# An antibody Fv against a RelE/ParE family toxin

The starting design is an antibody Fv of 223 residues, modelled against a type II toxin-antitoxin system RelE/ParE family toxin from Curtobacterium.

Target sequence: MEIDWPREFNDQLDRLEADTSPRGRRRLQLLTFMLKRLRDLEEAPVQDTAMIKRVRQSRKHLVWRVSHPYVPGVALRVICWFPPTQDRVVVALFSGDKASMGDVFYDTVGTRADRLIDHWLDETKER

Starting design: VH: QVQLQESGPGLVAPSQSLSITCTVSGFDLRSHTYNWVRQPPGKGLEWLGMILGYIIFDYNSALKSRLSISKDNSKSQVFLKMNSLHTDDTARYYCARSRKNSAMYWGQGTTLTVSS VL: DIVLTQSPASLSASVGETVTITCRASGNVGTKLAWYQQKQGKSPQLLVYSASKLADGVPSRFSGSGSGTQYSLKINSLQPEDFGSYYCQHSYGDAFTFGGGTKLEIK

A model of the two together, with the target as the first chain:
């Protein structure tokens, strides 16, 4: 897959890179792992796998979440979208740490995902 | 317009280390893949490695033990570092920005000569 | 890593002729294949991306085709400025590799 993301994802990358603590560096490594897993996909998922699962809260678009192997104190998720109109593209929309937020992380996922998809679509049109 | 400008030392002795700089204008480094490619005199193109979004680094498997790619976002610069230089590392070194669906847009390149 | 095999390695042709250069991949690269032109002493320039899409400003006498493991670059009605070297390149997965190149020479 070719991986891309909306401009807002850069803000998350900047914050994570700026955190030089051991926890911050671990989170950066896990985010990198999840993004590489998305890039390495041959095709968009059609059903849940161990580390890539459908986000049921999304209403407008079919979105997915990516997880990583267990690490104490860290539970990162990447919310992503596979554009139906583009061959072998995946869009990383946003990330969050479920370990620090719990289930609150999912409360607005659908609305947030839909907004970020729209922003990415606008950016790729280069109006 | 996006522009890519490579700069480097030109001439380096064997066994020393190299740093080549790619200065990027017109685009945010975070939003694209930046590649390093070299071309020895009279030979083909060899991909060396890349950086995507600050955090994803991939390297040519044959060279990865001697290569590192880094960046300085405040200066809009990407760096190629190579250790333990050989005369076989003599080449023109290019910085290239990857577009969606595999397109590369190339800088002018800078020549490195590795000689005693 | 996916290996790209270009053929022919060199080709002589006259202005006005039509030529075809091929690129075979050792594994499926889908539409993630590009073609570059490199003139003597200059940087490579993009001709074709996504296997068949012309880059901005590229003359319509250039065309790319193919999918999976077999790709071609066709140049209709060669012009004097078309002589030089041509490379295919894939961006499938986490490695980008180039074909060995095809040198297109006048006559």
């Amino acid at each position: 897959m070719e991986i891309d993301w909306p401009r807002e994802f850069n803000d998350q990358l900047d914050r994570l890179e700026a955190d030089t603590s051991p926890r911050g560096r671990r989170r950066l490594q896990l985010l990198t792992f999840m993004l590489k897993r998305l890039r390495d996909l041959e095709e968009a998922p059609v059903q849940d796998t161990a580390m890539i699962k459908r986000v049921r809260q999304s209403r407008k678009h079919l979105v997915w979440r990516v997880s990583h192997p267990y690490v104490p104190g860290v539970a990162l998720r990447v919310i992503c979208w596979f554009p139906p109109t583009q061959d072998r593209v995946v869009v990383a929309l946003f990330s969050g740490d479920k370990a620090s937020m719990g289930d609150v992380f999912y409360d607005t996922v659908g609305t947030r995902a839909d907004r970020l998809i729209d922003h990415w679509l606008d950016e790729t049109k280069e109006r | 317009q996006v522009q890519l400008q490579e700069s480097g030392p030109g001439l380096v002795a064997p066994s020393q280390s190299l740093s080549i700089t790619c200065t990027v204008s017109g685009f945010d480094l975070r939003s694209h893949t930046y590649n390093w490619v070299r071309q020895p005199p009279g030979k083909g193109l060899e991909w060396l490695g890349m950086i995507l979004g600050y955090i994803i680094f991939d390297y040519n498997s044959a060279l990865k033990s001697r290569l590192s790619i880094s960046k300085d976002n405040s200066k809009s610069q990407v760096f190629l570092k190579m250790n333990s230089l050989h005369t076989d590392d003599t080449a023109r070194y290019y910085c290239a920005r990857s577009r969606k669906n595999s397109a590369m847009y190339w800088g002018q390149g800078t020549t490195l000569t590795v000689s005693s | 890593d996916i290996v790209l095999t270009q053929s022919p390695a060199s080709l002589s042709a006259s202005v006005g002729e039509t030529v075809t250069i091929t690129c075979r991949a050792s594994g499926n690269v889908g539409t993630k294949l590009a073609w570059y032109q490199q003139k003597q002493g200059k940087s490579p320039q993009l001709l074709v991306y996504s296997a068949s899409k012309l880059a901005d400003g590229v003359p319509s006498r250039f065309s790319g085709s193919g999918s999976g493991t077999q790709y071609s670059l066709k140049i209709n009605s060669l012009q004097p400025e078309d002589f030089g070297s041509y490379y295919c390149q894939h961006s499938y997965g986490d490695a980008f590799t180039f074909g060995g190149g095809t040198k297109l020479e006048i006559k």

Numbering runs sequentially along each chain, without an antibody numbering scheme. All structures here are computed rather than measured, as is every judgment of whether a change helps or hurts binding.

The heavy chain makes most of the initial contact. In CDR-H2, Leu52 rests on target Ile3, Ile55 on Leu13, Leu28 and Leu31, and Ile56 on Leu35 and Lys36, while Asp58 forms salt bridges with Lys36 and Arg39. In CDR-H3, Lys100 and Asn101 meet target Glu2, and Lys100 also hydrogen bonds to Gln86. Light-chain Asp94 lies near target Asp40.

Each variant is built from, and compared with, the best design so far, called the parent sequence.

## CDR-H3 and the light-chain loops

The first variant changes heavy-chain serine 102 to histidine and light-chain tyrosine 92 to asparagine. It is predicted to bind no differently. Neither position holds a steady contact with the target before or after, which probably explains the indifference. The parent sequence stays.

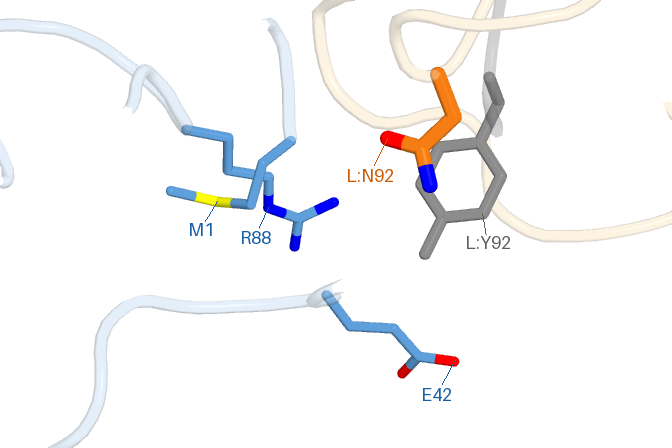
Light-chain tyrosine 92 to asparagine, with the old side chain in gray, the new one in orange and target Met1, Glu42 and Arg88 in blue. The close-ups each come from a single predicted structure, whose polar contacts are dashed; the text counts only contacts that most of the models share.

Changing light-chain valine 29 to threonine has no predicted effect on binding. Neither side chain engages the target from this CDR-L1 position. Elsewhere, heavy-chain Tyr54 picks up target Leu13, Asp14 and Glu17 while heavy-chain Lys100 lets go of Glu2 and Gln86, with no net benefit. Valine is retained.

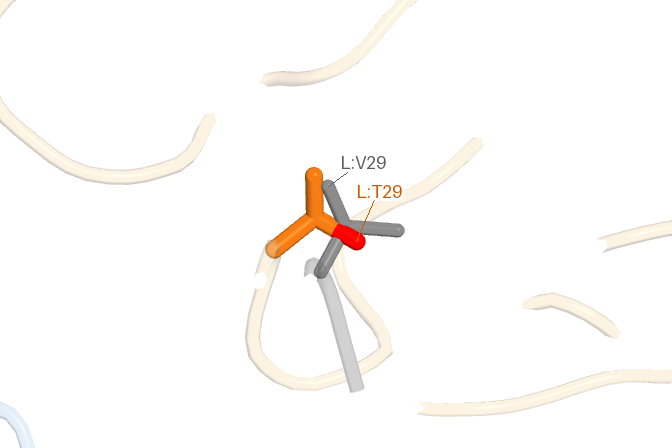
Light-chain valine 29 to threonine, with no target residue near enough to draw.

## CDR-H2 and the target's helical face

Next come heavy-chain arginine 30 to glycine, heavy-chain aspartate 58 to glutamate and light-chain lysine 32 to isoleucine. The computed verdict is a loss, and the model can no longer place the Fv confidently. Arg30 had only grazed target Trp5 and Asn10, and Lys32 target Met1, whereas Asp58 paired with Lys36 and Arg39. A longer acid might spoil that pairing, but any of the three changes could be responsible. None is kept.

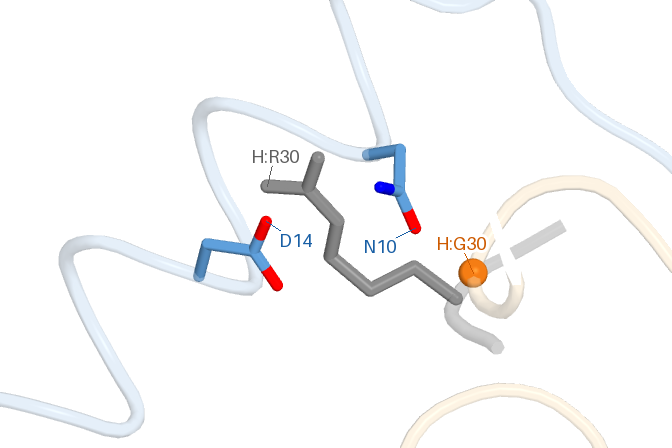
Heavy-chain arginine 30 to glycine, beside target Asn10 and Asp14.

For heavy-chain isoleucine 55 to asparagine, the predicted binding outlook is negative. Isoleucine sat against target Leu13, Leu28 and Leu31, and with asparagine there is no reliable pose. A polar amide is likely a poor partner for a patch of leucines, which offer it no side-chain hydrogen bonds. The parent sequence is unchanged.

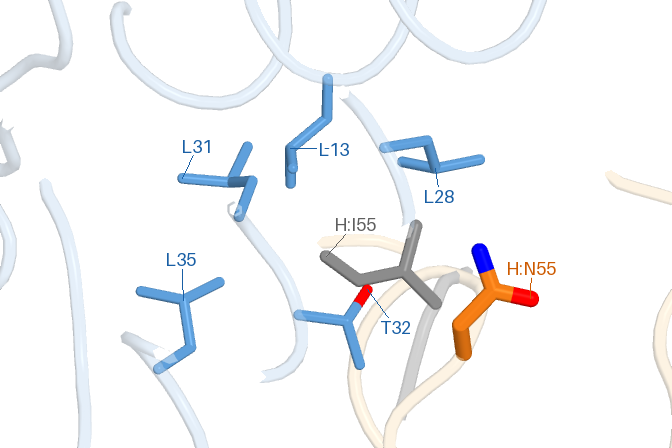
Heavy-chain isoleucine 55 to asparagine, with target Leu13, Leu28, Leu31, Thr32 and Leu35.

## CDR-L3 near target Asp40

Light-chain aspartate 94 to serine tightens the predicted grip. The aspartate put a negative charge close to target Asp40, while the small, neutral serine merely brushes Arg39. Relief of that repulsion is the likely benefit, although the whole pose also shifts. Heavy-chain Tyr54 gains target Asp14 and Glu17, light-chain Tyr92 settles on Arg88, and heavy-chain Ile55 and Ile56 give up some leucine packing. This becomes the parent sequence.

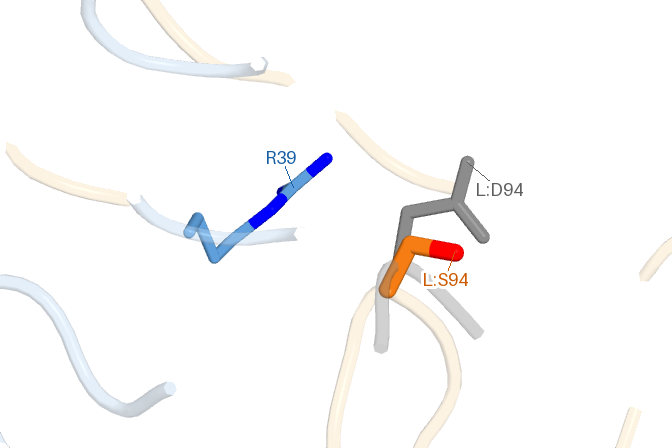
Light-chain aspartate 94 to serine, next to target Arg39.

## The heavy-chain loops around target Trp5

A variant with heavy-chain tyrosine 54 to asparagine, isoleucine 55 to leucine and aspartate 58 to serine is predicted to be a far weaker binder. Tyr54 had lain on target Leu13 and Glu17 and hydrogen bonded to Asp14, Ile55 lightly touched the leucine patch, and Asp58 paired with Arg39. No dependable pose remains. Removing an aromatic ring and a salt bridge together may cost too much, but the blame cannot be divided. All three changes are dropped.

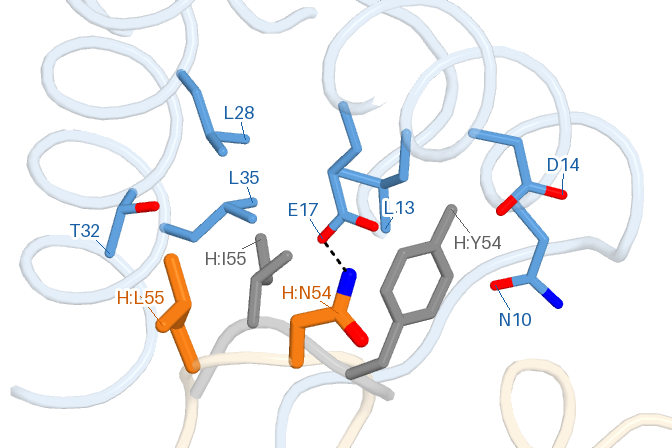
Heavy-chain tyrosine 54 to asparagine and isoleucine 55 to leucine, with target residues including Leu13, Asp14, Glu17 and Leu28.

With heavy-chain leucine 29 to aspartate, serine 31 to arginine and glycine 53 to arginine, the modelled interface binds better. Previously these positions offered only a glancing contact between Gly53 and target Trp5. Now Asp29 makes a backbone hydrogen bond with target Asn10. Arg31 lies against Trp5, Arg7 and Asn10, bonds to the Trp5 backbone and forms a salt bridge with Glu123, despite the like charge of Arg7. Arg53 packs against Trp5 and Leu13, hydrogen bonds to Asn10 and pairs with Asp14 and Glu17, as heavy-chain Tyr54 releases Leu13 and Asp14.

Arginine plausibly suits this surface because its long side chain can cover a tryptophan and still deliver positive charge to nearby acids. The three changes go forward together, their individual shares unresolved.

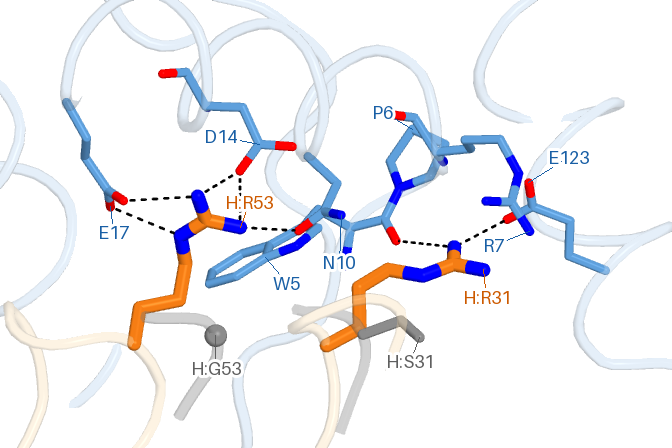
Heavy-chain serine 31 to arginine and glycine 53 to arginine, among target residues including Trp5, Asn10, Asp14, Glu17 and Glu123.

## The target's N-terminal strand

Changing heavy-chain leucine 52 to glutamine and lysine 100 to isoleucine improves predicted binding. Gln52 keeps leucine's contact with target Trp5 and adds a hydrogen bond to the Ile3 backbone. Lys100 had a backbone hydrogen bond with target Glu2 and leaned on Thr124, whereas Ile100 nestles against Glu2, Asp4, Val89 and Trp120. An amide suits exposed strand backbone, and a branched hydrocarbon suits valine and tryptophan, so either could contribute. Heavy-chain Asp58 also regains its salt bridge with Arg39. Both changes enter the parent sequence.

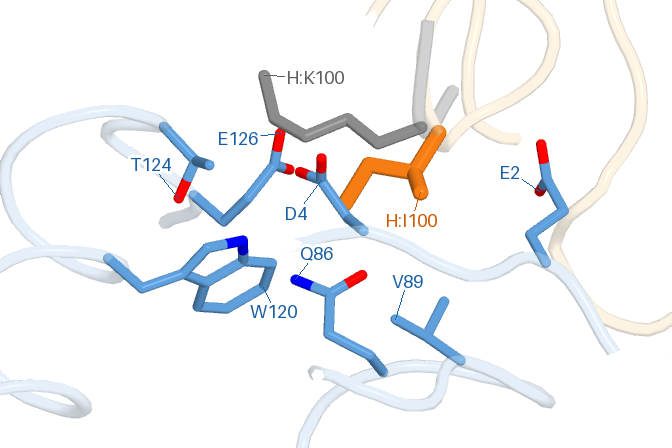
Heavy-chain lysine 100 to isoleucine, with target residues including Glu2, Asp4, Val89 and Trp120.

## Target Arg88 and Glu17

Light-chain tyrosine 92 to glutamate comes out neutral in the prediction. Tyrosine packed against target Arg88 and hydrogen bonded to it, and glutamate substitutes a salt bridge. These may be equally good ways to hold an arginine, so tyrosine stays.

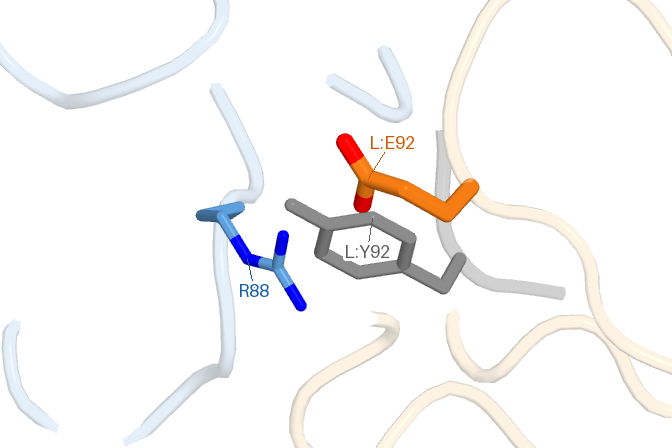
Light-chain tyrosine 92 to glutamate, facing target Arg88.

For heavy-chain tyrosine 54 to threonine, the computed outlook is positive. Threonine preserves the hydrogen bond to target Glu17 without the ring's packing, and light-chain Val29 gains a backbone hydrogen bond with Arg88. With heavy-chain Arg53 now occupying this helix, a compact hydroxyl may fit more easily, though the contacts do not clearly explain the gain. Thr54 is carried forward.

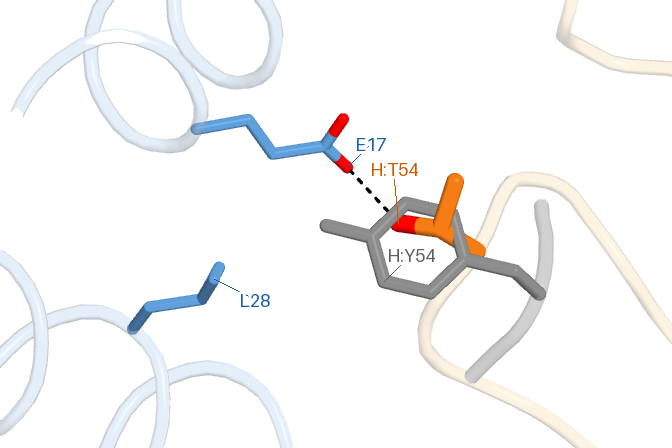
Heavy-chain tyrosine 54 to threonine, with target Glu17 and Leu28.

## CDR-H1, CDR-H3 and the light-chain edge

Heavy-chain arginine 31 to lysine loosens the predicted grip. Lysine keeps the contacts with target Trp5, Asn10 and Glu123, and even adds a salt bridge with Asp4, so the contacts alone do not account for the loss. Perhaps arginine's flat guanidinium group fits this site better than an amine does. Arg31 stays.

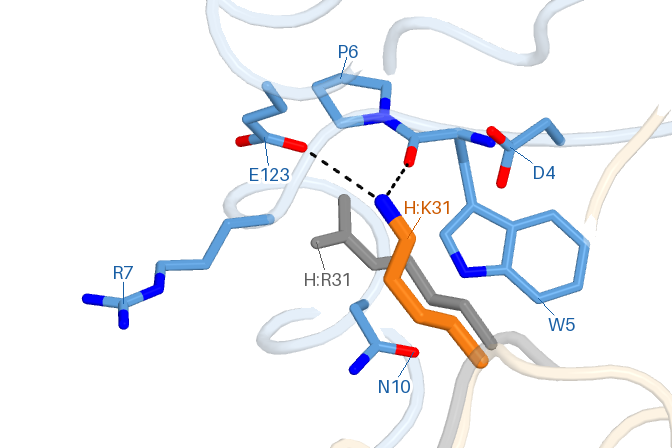
Heavy-chain arginine 31 to lysine, with target residues including Asp4, Trp5, Asn10 and Glu123.

The variant combining heavy-chain arginine 99 to glutamate with light-chain glycine 30 to arginine is expected to be the weaker binder. Arg99 formed a salt bridge with target Asp4, while Glu99 only skims Glu2 and Arg127, and heavy-chain Ile100 loses Trp120. Light-chain Arg30 reaches target Glu43 and Asp87, well beyond glycine's faint contacts, but approaches the positive Arg88. Reversing a charge beside an acidic strand is the more likely cause, and neither change is kept.

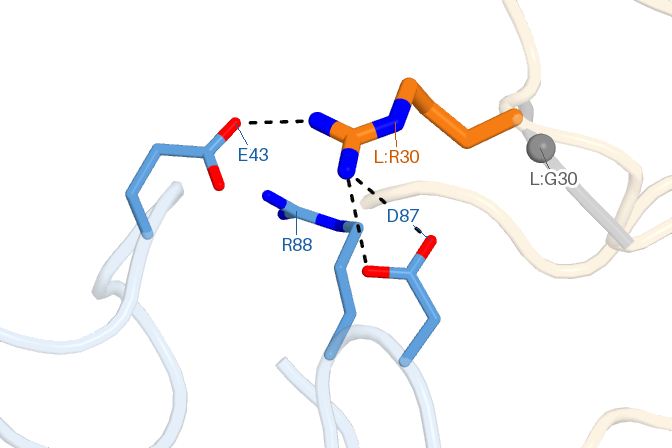
Light-chain glycine 30 to arginine, with target Glu43, Asp87 and Arg88.

With light-chain glycine 93 to lysine, the modelled interface binds about as well as before. Glycine grazed target Arg39, and lysine just reaches Glu42 and Arg88 without forming a salt bridge. Backbone hydrogen bonding with Arg88 passes from light-chain Asn28 and Val29 to Tyr92, apparently an even trade. The parent sequence stands.

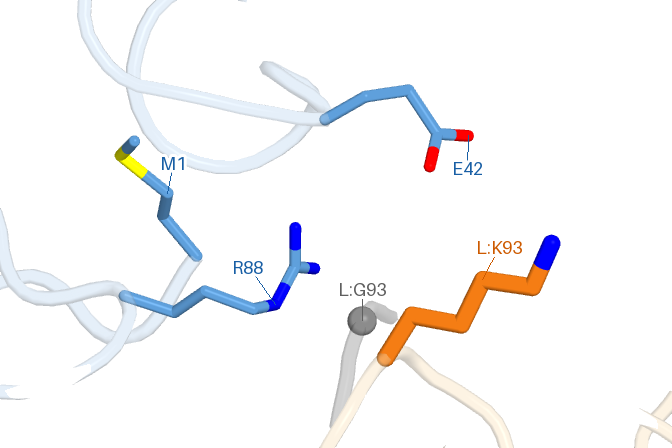
Light-chain glycine 93 to lysine, near target Met1, Glu42 and Arg88.

Returning heavy-chain aspartate 29 to leucine weakens predicted binding. The backbone hydrogen bond with target Asn10 disappears, and heavy-chain Arg31 no longer packs against Trp5. Since the lost bond involves backbone, aspartate may work by shaping CDR-H1. This reversal shows that Asp29 matters in its own right in the current design, and it is retained.

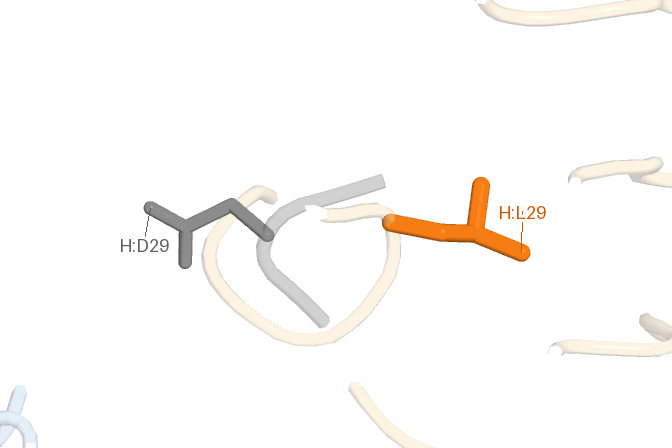
Heavy-chain aspartate 29 to leucine, with no target residue close enough to show.

Heavy-chain isoleucine 55 to valine, light-chain glycine 30 to arginine and light-chain alanine 95 to proline together earn a neutral computed verdict. Valine rests on target Thr32 as isoleucine did, and position 95 has no steady contact either way. Arg30 again pairs with target Glu43 and Asp87 beside Arg88, but light-chain Asn28, Val29 and Thr31 lose backbone hydrogen bonds to that loop, possibly cancelling the benefit. Its tolerance here points to Glu99 as the earlier problem, without proving it. These changes are not adopted.

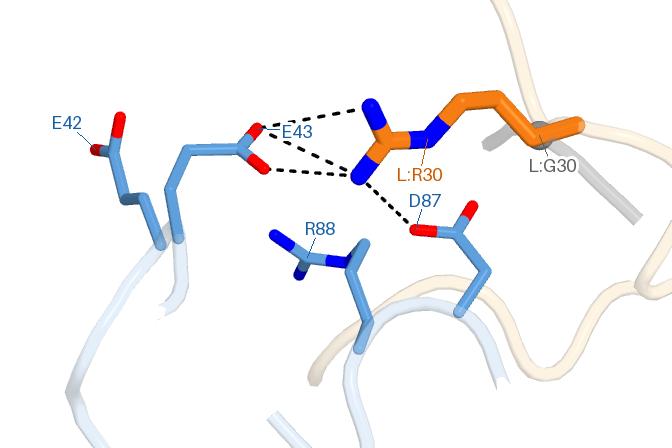
Light-chain glycine 30 to arginine, with target Glu42, Glu43, Asp87 and Arg88.

## The whole interface

The best design is the parent sequence established by the Thr54 change. It carries heavy-chain Asp29, Arg31, Gln52, Arg53, Thr54 and Ile100, plus light-chain Ser94. It is predicted to bind far better than the start, with a confidently modelled interface.

Final design: VH: QVQLQESGPGLVAPSQSLSITCTVSGFDDRRHTYNWVRQPPGKGLEWLGMIQRTIIFDYNSALKSRLSISKDNSKSQVFLKMNSLHTDDTARYYCARSRINSAMYWGQGTTLTVSS VL: DIVLTQSPASLSASVGETVTITCRASGNVGTKLAWYQQKQGKSPQLLVYSASKLADGVPSRFSGSGSGTQYSLKINSLQPEDFGSYYCQHSYGSAFTFGGGTKLEIK

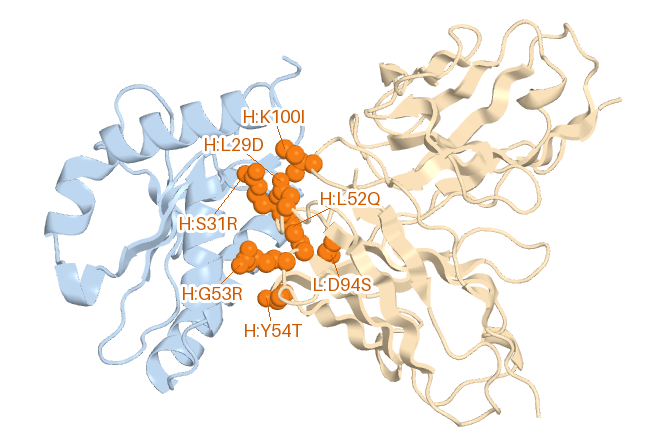
The final complex, with the target in pale blue, the binder in pale orange and side chains that differ from the start as orange spheres.

## What this target wants from a binder

The predictions favor long, positive side chains around target Trp5 and its neighboring acids. Heavy-chain Arg31 reaches Glu123, Arg53 reaches Asp14 and Glu17, and Arg99 pairs with Asp4. Heavy-chain Asp29 supports the contact with Asn10, and a small hydroxyl at 54 serves Glu17. Along the N-terminal strand, the favored pair is a backbone-binding amide at heavy-chain 52 and a branched hydrophobe at 100, against target Val89 and Trp120.

On the helical face, the models support keeping heavy-chain 55 and 56 hydrophobic and Asp58 opposite target Arg39. The light chain holds the target's Asp87 and Arg88 through CDR-L1 backbone, Lys32 and position 92, where tyrosine and glutamate serve about equally. Adding positive charge at light-chain 30 or 93 brings no predicted gain.

The predictions argue against an acid at light-chain 94 near target Asp40, and against asparagine at heavy-chain 55, lysine at 31 and leucine at 29. An acid at heavy-chain 99 and replacements for Asp58 also look risky, though those were tried only alongside other changes.